The target was large ribosomal subunit protein uL24 from unclassified Acidobacteriota.

Target sequence: MPRRINIRKNDQVYVISGKDRGKTGRVMLVLPREEKVLVEGVNMVKKAVKSNPQKNVKGGLVESERPLHISNVAIVCPETNAPSRVRRKTLQDGSRVRVAAKSGATLDKV

Starting minibinder, 75 residues: GEEEGGEYTEEDLKEEVEDAEDNAETAFEMMEKRPERKKYFIEQLNILLDIYELYGSKKAQEIYEEYKKRLAAAQ

Here is the predicted structure of the unmutated complex.
């Protein structure tokens, strides 16, 4: 059973630790069972891939993002452009949204 | 004031299904461009199935079956 993950696809995240510390990127995909994310341009490795002309796949070595554990990233608040903790907030109509803890900025799309 | 409880609501389930559908679509597109990324798509399928089996979400089941059909057609 996956744990609740506060990071979602399209979130801007900041890398807290490791070789890519200090980089930011957009979350491409969340892997909830491993508690990892794929972040654009972060944790890049080269992988060999097979050619597939029918799908316009050029074979050879390509750069690909490796998953990062969520403990190594923090969500970037869209209003402050700074890393922030995430809280969930229950609105008066009973719905819930994610907010940046420090600024109160909404992280979810309506 | 806000309240952060441990209660799992129907809104939480709806969010989880929407997130899983979004992730599945992205993983499918990634697989179409780079077939070696199929493992990420299979993982998203398994998450949709888990949501259906654990919480009874018919929406998750429908999305799972649709992607299963799309996967078969893409081979």
């Amino acid at each position: 059973m996956p744990r609740r993950i506060n990071i979602r696809k399209n979130d801007q995240v900041y890398v807290i630790s490791g070789k890519d510390r200090g980089k930011t990127g957009r979350v491409m995909l969340v892997l909830p069972r491993e508690e990892k994310v794929l972040v654009e341009g972060v944790n890049m490795v080269k992988k060999a891939v097979k050619s597939n002309p029918q799908k316009n796949v050029k074979g050879g070595l390509v750069e690909s993002e490796r998953p990062l554990h969520i403990s190594n990233v923090a969500i970037v608040c869209p209003e402050t452009n700074a890393p922030s903790r995430v809280r969930r907030k229950t609105l008066q109509d009973g719905s819930r949204v994610r907010v940046a803890a420090k600024s109160g900025a909404t992280l979810d799309k309506v | 004031g806000e309240e952060e409880g441990g209660e799992y609501t129907e809104e939480d389930l709806k969010e989880e299904v929407e997130d899983a559908e979004d992730n599945a679509e992205t993983a499918f597109e990634m697989m179409e461009k780079r077939p070696e990324r199929k493992k990420y798509f299979i993982e998203q399928l398994n998450i949709l199935l888990d949501i259906y089996e654990l919480y009874g979400s018919k929406k998750a089941q429908e999305i799972y079956e649709e992607y299963k059909k799309r996967l078969a057609a893409a081979q």

All structures and outcomes described here were computed predictions, not measurements, and real binding may differ.

## Mutant 1: Q44F

Q44, in the binder's second helix, had no assignable contacts because the starting design could not be placed reliably on the target. In simulations of the complex, the Q44F variant was predicted to bind far more favorably, and it became the current lead. F44 packed against target L29, L31 and P32. Replacing a polar amide with an aromatic ring probably gave the helix a hydrophobic anchor on this nonpolar patch.

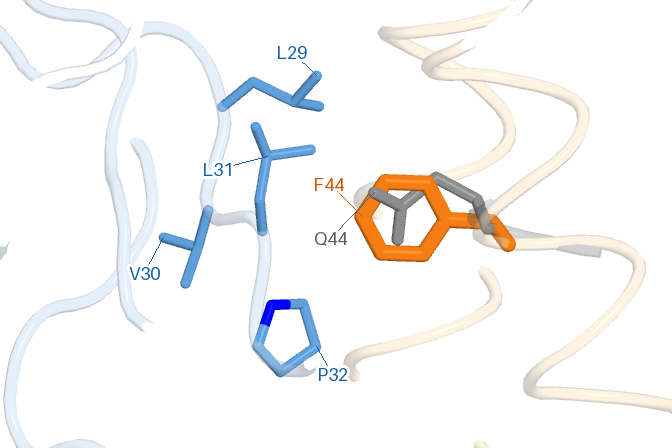
Q44F beside target L29, V30, L31 and P32, with the old side chain gray, the new one orange and target residues blue. Here and below, any dashes link polar atoms that lie close in one sampled model; the text follows the consensus of the predictions, so the two can differ.

## Mutant 2: E3Y/D19Y/Y40V

Binder loop residue E3 grazed target R87 and R88, and first-helix D19 grazed target R8, while second-helix Y40 nestled against target L29, L31, L38 and P67. The predicted effect of E3Y/D19Y/Y40V was much weaker binding. No reliable binding arrangement remained. Valine was probably too short to replace the broad contact of tyrosine, although the other mutations may have contributed.

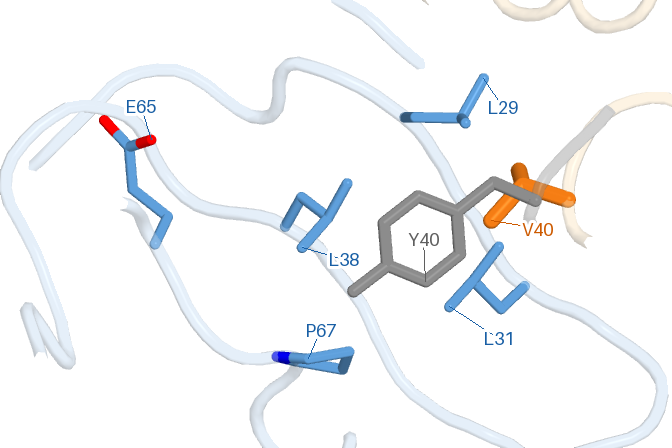
Y40V with target L29, L31, L38, E65 and P67.

## Mutant 3: M30V/L54F

M30 in the binder's first helix lay against target M28, L29 and L38, whereas L54 in the second had no lasting partner. Relative to the current lead, M30V/L54F was predicted to bind far worse. Its placement became uncertain. A short, branched valine may have failed to reach the surface that methionine covered, but its effect could not be separated from that of L54F.

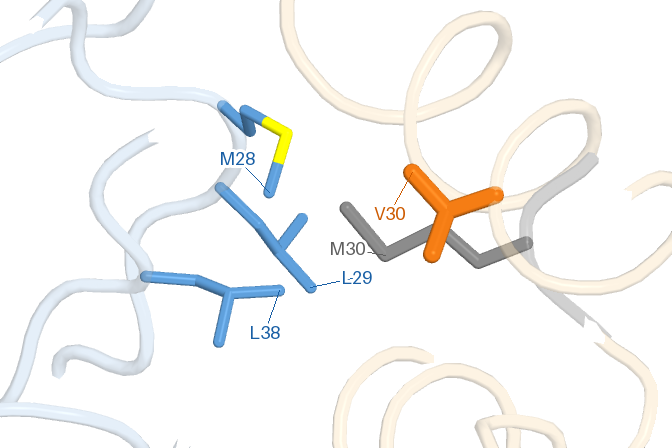
M30V with target M28, L29 and L38.

## Mutant 4: E16D/D19L

In the binder's first helix, E16 made no persistent contact and D19 only brushed target R8. For this binder, E16D/D19L helped predicted binding, and both mutations were carried forward. D16 formed a salt bridge with target R4, and L19 packed against target R8. Arginine offers both a charged tip and a hydrocarbon stem, so the gain could have come from ion pairing, nonpolar packing or both.

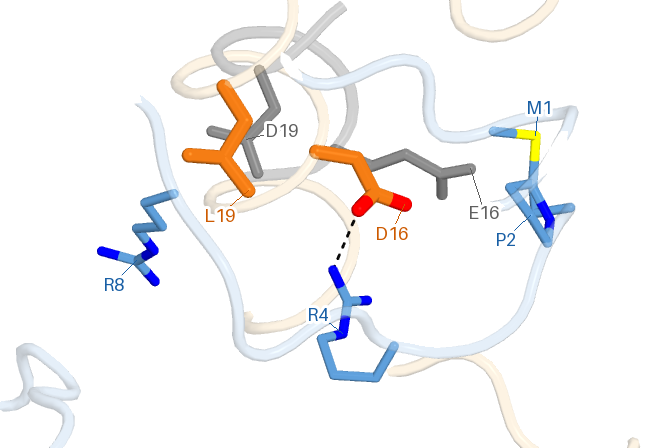
E16D/D19L with target M1, P2, R4 and R8.

## Mutant 5: N23Q/F44M/I47V

N23 in the binder's first helix touched target L29 and hydrogen-bonded to the backbone of target V30. In the second helix, F44 covered target L29, L31 and P32, and I47 met target P32 and R33. In simulations, the N23Q/F44M/I47V variant was predicted to bind more favorably than the current lead, which it replaced.

Q23 kept the earlier contacts and added packing against target V30. M44 touched only target L31, while V47 retained the partners of isoleucine. Elsewhere, binder N46 and L54 gained contacts with target R33 and M1, respectively, and binder D12 and E15 lost their salt bridges to target R4. The longer glutamine and slimmer hydrophobic residues may have let the helices settle better, but no single mutation could be credited.

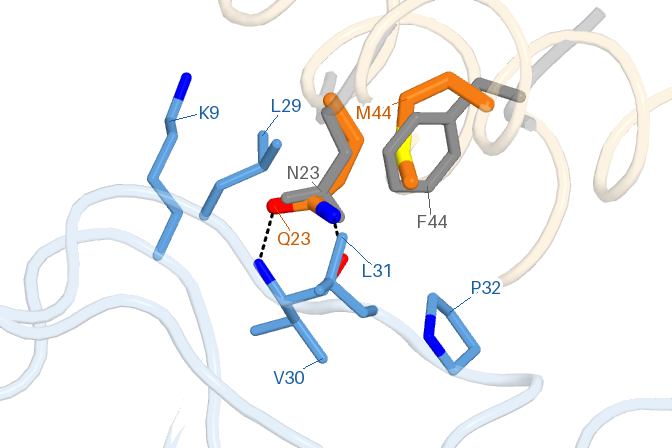
F44M and N23Q with target K9, L29, V30, L31 and P32.

## Mutant 6: E3D

In the current lead, E3 sat in the N-terminal loop without a regular target partner. The expected effect of E3D was neither stronger nor weaker binding, and it was not retained. D3 lightly touched target R88. Shortening the side chain preserved its charge, and so marginal a contact probably added little.

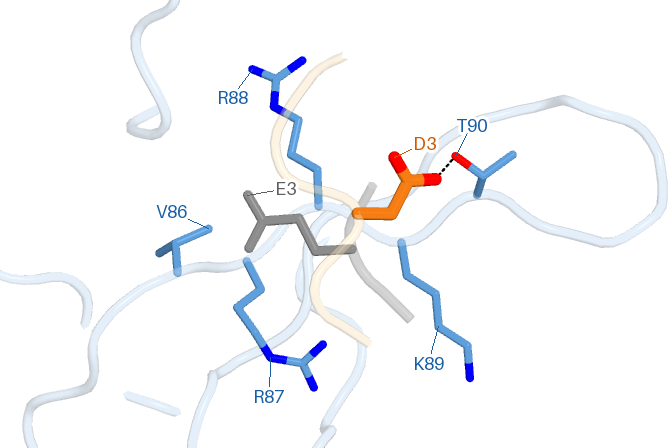
E3D with target residues V86 through T90.

## Mutant 7: E3Q

E3Q removed the charge from the same unengaged binder residue while preserving its approximate size. Relative to the current lead, it was predicted to bind about equally well and was not adopted. Q3 also found no lasting partner, suggesting that the negative charge here mattered little despite the basic target residues nearby.

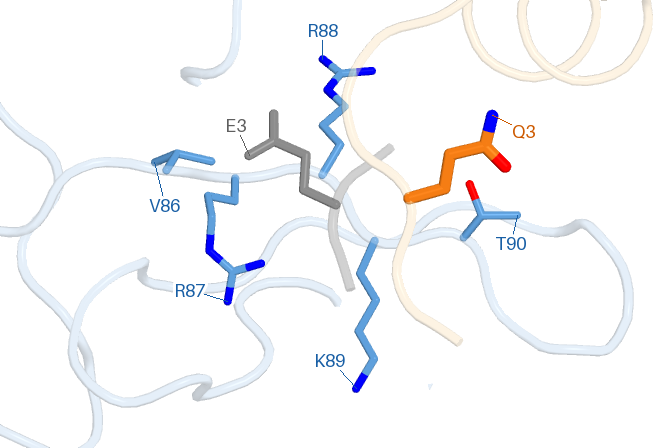
E3Q with target V86, R87, R88, K89 and T90.

## Mutant 8: E3D/E11A

Binder E3 was free of sustained contacts, and E11 in the first helix just reached target G94. For this binder, E3D/E11A was binding-neutral in the predictions, leaving the current lead unchanged. D3 had no stable partner and A11 still grazed target G94, so the glutamate at position 11 appeared dispensable. Binder D12 and E15 regained salt bridges to target R4 without evident net benefit.

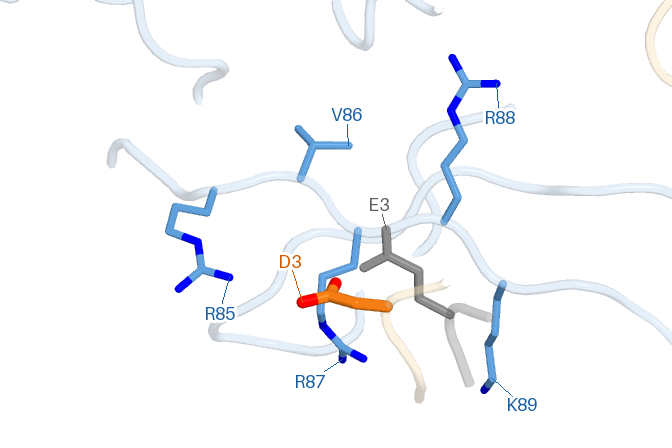
E3D with target residues R85 through K89.

## Mutant 9: E3R/R34L/N46Y

Binder E3 had no regular partner, R34 in the loop between the helices hydrogen-bonded to the backbone of target E63, and second-helix N46 rested against target R33. In simulations, the E3R/R34L/N46Y variant was predicted to bind far less favorably than the current lead.

The binder shifted, leaving L34 skimming target S64 and neither R3 nor Y46 engaged. A leucine side chain cannot donate the lost hydrogen bond, and R3 may have been repelled by target arginines. Either could have contributed to the displacement.

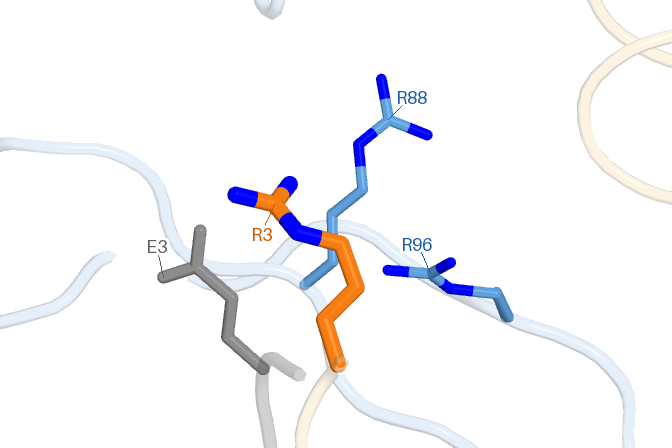
E3R with target R88 and R96, the earlier binder superimposed on the new arrangement.

## Mutant 10: T26V/R37K/I51R

T26 in the binder's first helix hydrogen-bonded to target K9 and packed against both K9 and L29. Binder loop residue R37 formed a salt bridge with target E65, and second-helix I51 brushed target M1. The computed effect of T26V/R37K/I51R was much weaker binding.

No dependable complex emerged. Valine resembles threonine in shape but lacks its hydroxyl, lysine alters the geometry of an ion pair, and arginine put charge at a formerly nonpolar site. Any of these could have been responsible.

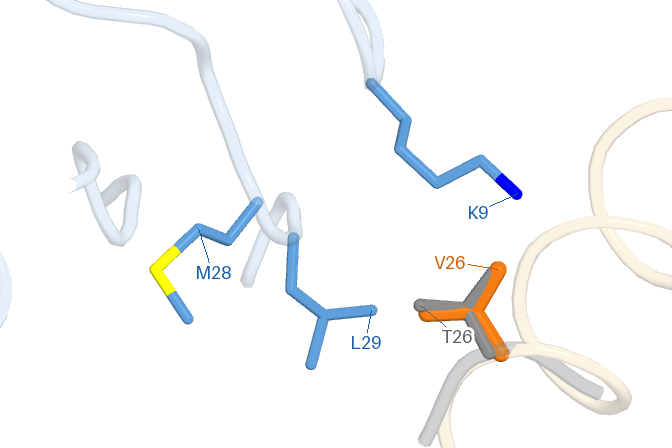
T26V with target K9, M28 and L29, the mutant superimposed on the earlier arrangement.

## Mutant 11: Q23F/R37W

Binder Q23 lay against target L29 and V30 and hydrogen-bonded to the latter's backbone, while binder R37 paired with target E65. Relative to the current lead, Q23F/R37W was expected to bind far worse. The mutant had no well-defined position on the target. Phenylalanine cannot supply that hydrogen bond, nor tryptophan that salt bridge, so aromatic bulk was apparently a poor substitute at one or both sites.

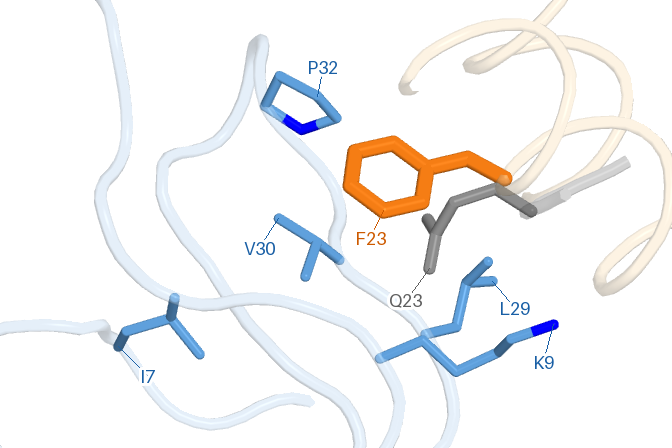
Q23F with target I7, K9, L29, V30 and P32.

## Mutant 12: K39H/I51A

In the binder's second helix, K39 sat near the like charge of target K47, and I51 made glancing contact with target M1. For this binder, K39H/I51A greatly hindered predicted binding.

Neither new residue held a target contact. Binder M30 gained packing against target M28, but the salt bridge from binder D12 to target R96 disappeared, as did packing of binder N46 on target R33 and of V47 on target P32. These indirect losses probably outweighed any relief of repulsion, perhaps because I51 had helped to position the helix.

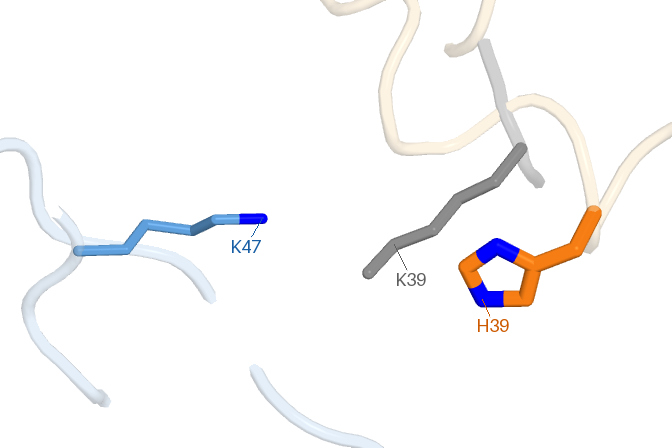
K39H with target K47.

## Mutant 13: E36F

E36, in the binder's connecting loop, rested against target V49. In simulations, the E36F variant was predicted to bind less favorably than the current lead. F36 contacted target L29 instead. The ring may have given up a useful loop contact to crowd a residue already well covered by the binder's helices.

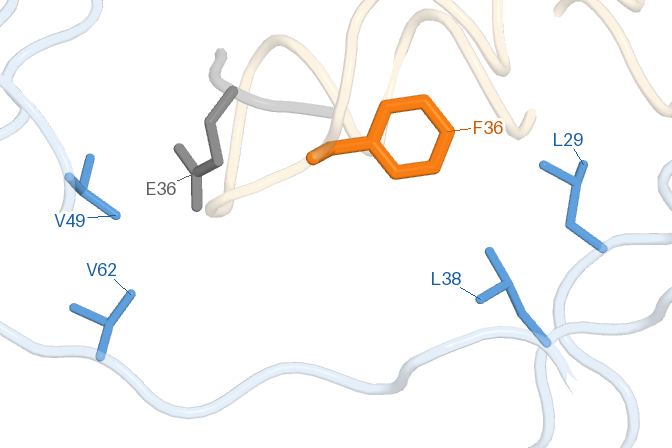
E36F with target L29, L38, V49 and V62.

## Mutant 14: E7N/E15S/P35I

Binder loop residue E7 grazed target R96, first-helix E15 formed a salt bridge with target R8, and P35 in the connecting loop had no consistent partner. The modelled effect of E7N/E15S/P35I was essentially unchanged binding, and the current lead stayed.

N7 still grazed target R96, S15 and I35 were unengaged, and binder Y55 gained packing against target M1. The lost salt bridge was probably worth little or was offset by the other changes.

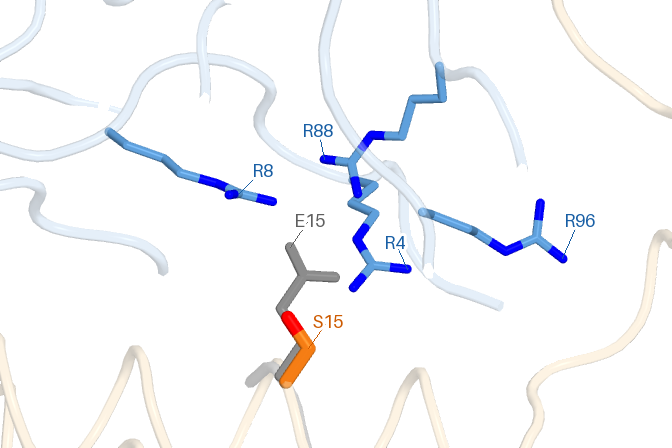
E15S with target R4, R8, R88 and R96.

## Mutant 15: G1Y/D12W/A27M

The binder's terminal G1 had no lasting contact. In its first helix, D12 paired with target R96 and A27 sat against target L29. Relative to the current lead, G1Y/D12W/A27M was predicted to bind far worse. It could no longer be placed with confidence. Methionine may have overfilled a space suited to alanine, and tryptophan could not keep the salt bridge, but neither effect was isolated.

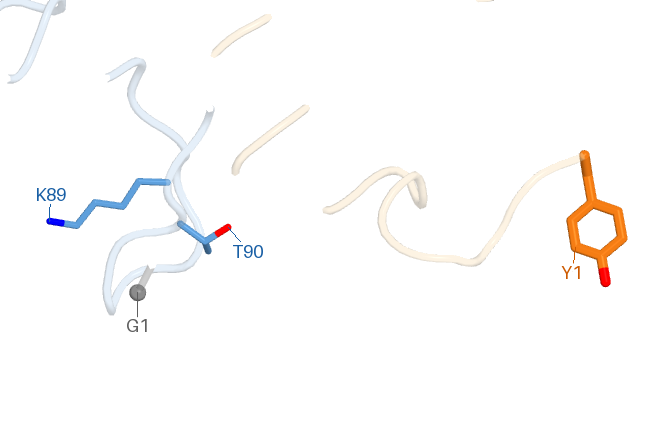
G1Y with target K89 and T90, the mutant superimposed on the earlier arrangement.

## Mutant 16: G1I

G1I added a branched side chain at the binder's N-terminus, where glycine had no regular partner. For this binder, G1I hindered predicted binding. I1 only skimmed target R87, and binder E36 gained packing against target K47. These contacts did not explain the decline.

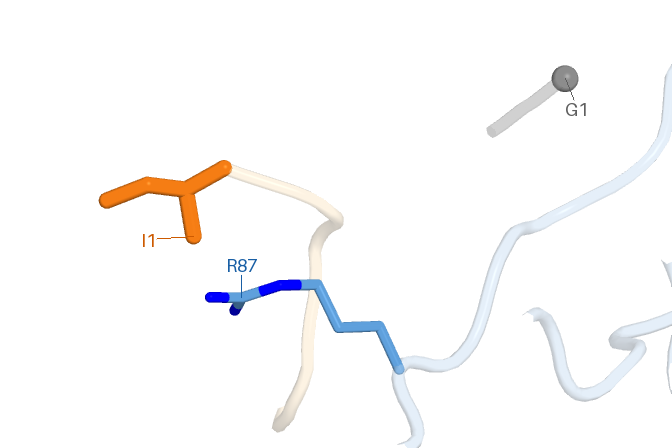
G1I with target R87, the earlier binder superimposed on the new arrangement.

## Mutant 17: Q23D/E36M

Binder Q23 contacted target L29 and V30, including the backbone hydrogen bond, and binder E36 touched target V49. In simulations, the Q23D/E36M variant was predicted to bind far less favorably than the current lead. No trustworthy arrangement was found. Aspartate is shorter than glutamine, charged and normally unable to donate a hydrogen bond, so it plausibly suited this site poorly, although E36M may have shared responsibility.

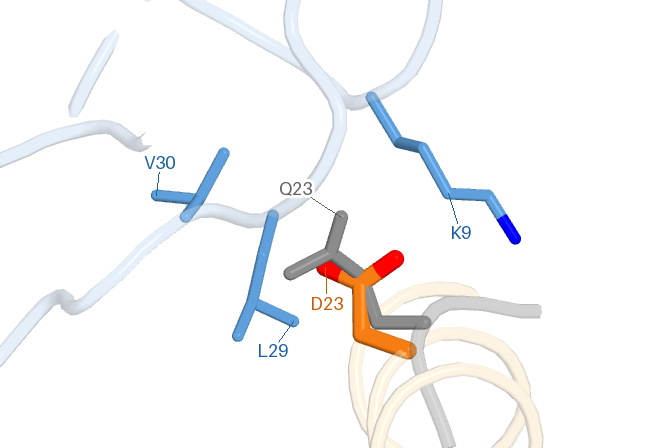
Q23D with target K9, L29 and V30.

## Mutant 18: N46Y

N46 in the binder's second helix leaned against target R33. The expected effect of N46Y was neither stronger nor weaker binding, and it was not kept. Y46 packed against the same arginine, suggesting that either side chain could serve. The large decline with E3R/R34L/N46Y therefore probably required E3R, R34L or both.

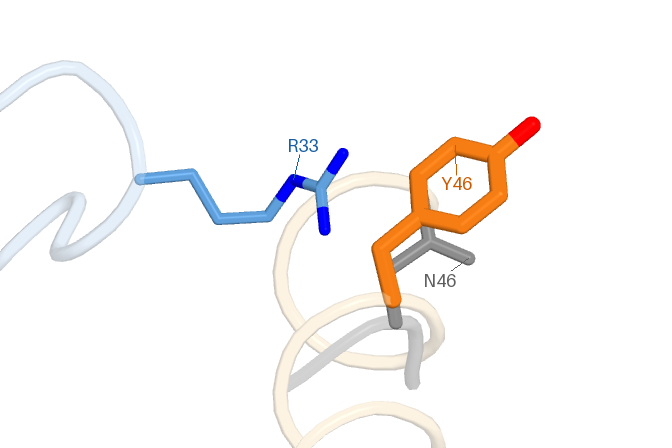
N46Y with target R33.

## The resulting design

The best design overall was mutant 5, which differed from the start by E16D/D19L/N23Q/Q44M/I47V and was predicted to bind far better, through a confidently modelled interface.

Final sequence: GEEEGGEYTEEDLKEDVELAEDQAETAFEMMEKRPERKKYFIEMLNVLLDIYELYGSKKAQEIYEEYKKRLAAAQ

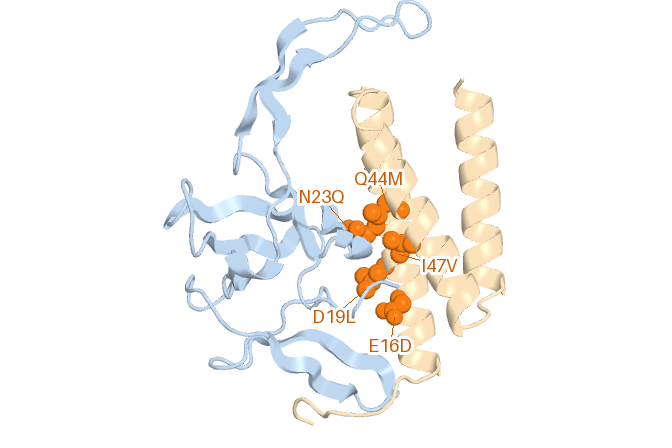
The whole final complex, with the target pale blue, the binder pale orange and side chains that differ from the start as orange spheres.

## What the target favored

Above all, the predictions favored nonpolar coverage of target L29, L31, P32 and L38. Binder A27, M30, Y40, M44 and V47 supplied it. The clearest evidence was at position 44, where replacing glutamine with phenylalanine was enough to establish a defined complex, and methionine later served in combination with other mutations. Combined mutations suggested, less directly, keeping a small residue at 27, a long one at 30 and an aromatic one at 40.

Around this patch, the favored designs kept precise polar partners: an amide at binder position 23 for the backbone of target V30, a hydroxyl at 26 for target K9, and arginines at 34 and 37 for the target's E63 backbone and E65 side chain. Binder D12, D22 and D50 paired with target R96, K9 and R33, respectively, while binder L19 and L54 added packing against target R8 and M1. Some peripheral charges, at binder positions 3, 7, 11 and 15, appeared dispensable.

The predictions argued against combinations that shortened binder M30, Y40 or I51 or removed the central hydrogen-bonding groups. They also disfavored added hydrophobic bulk at binder positions 1 and 36. Nonpolar side chains appeared most useful where they met uncovered nonpolar target surface and left the surrounding hydrogen bonds intact.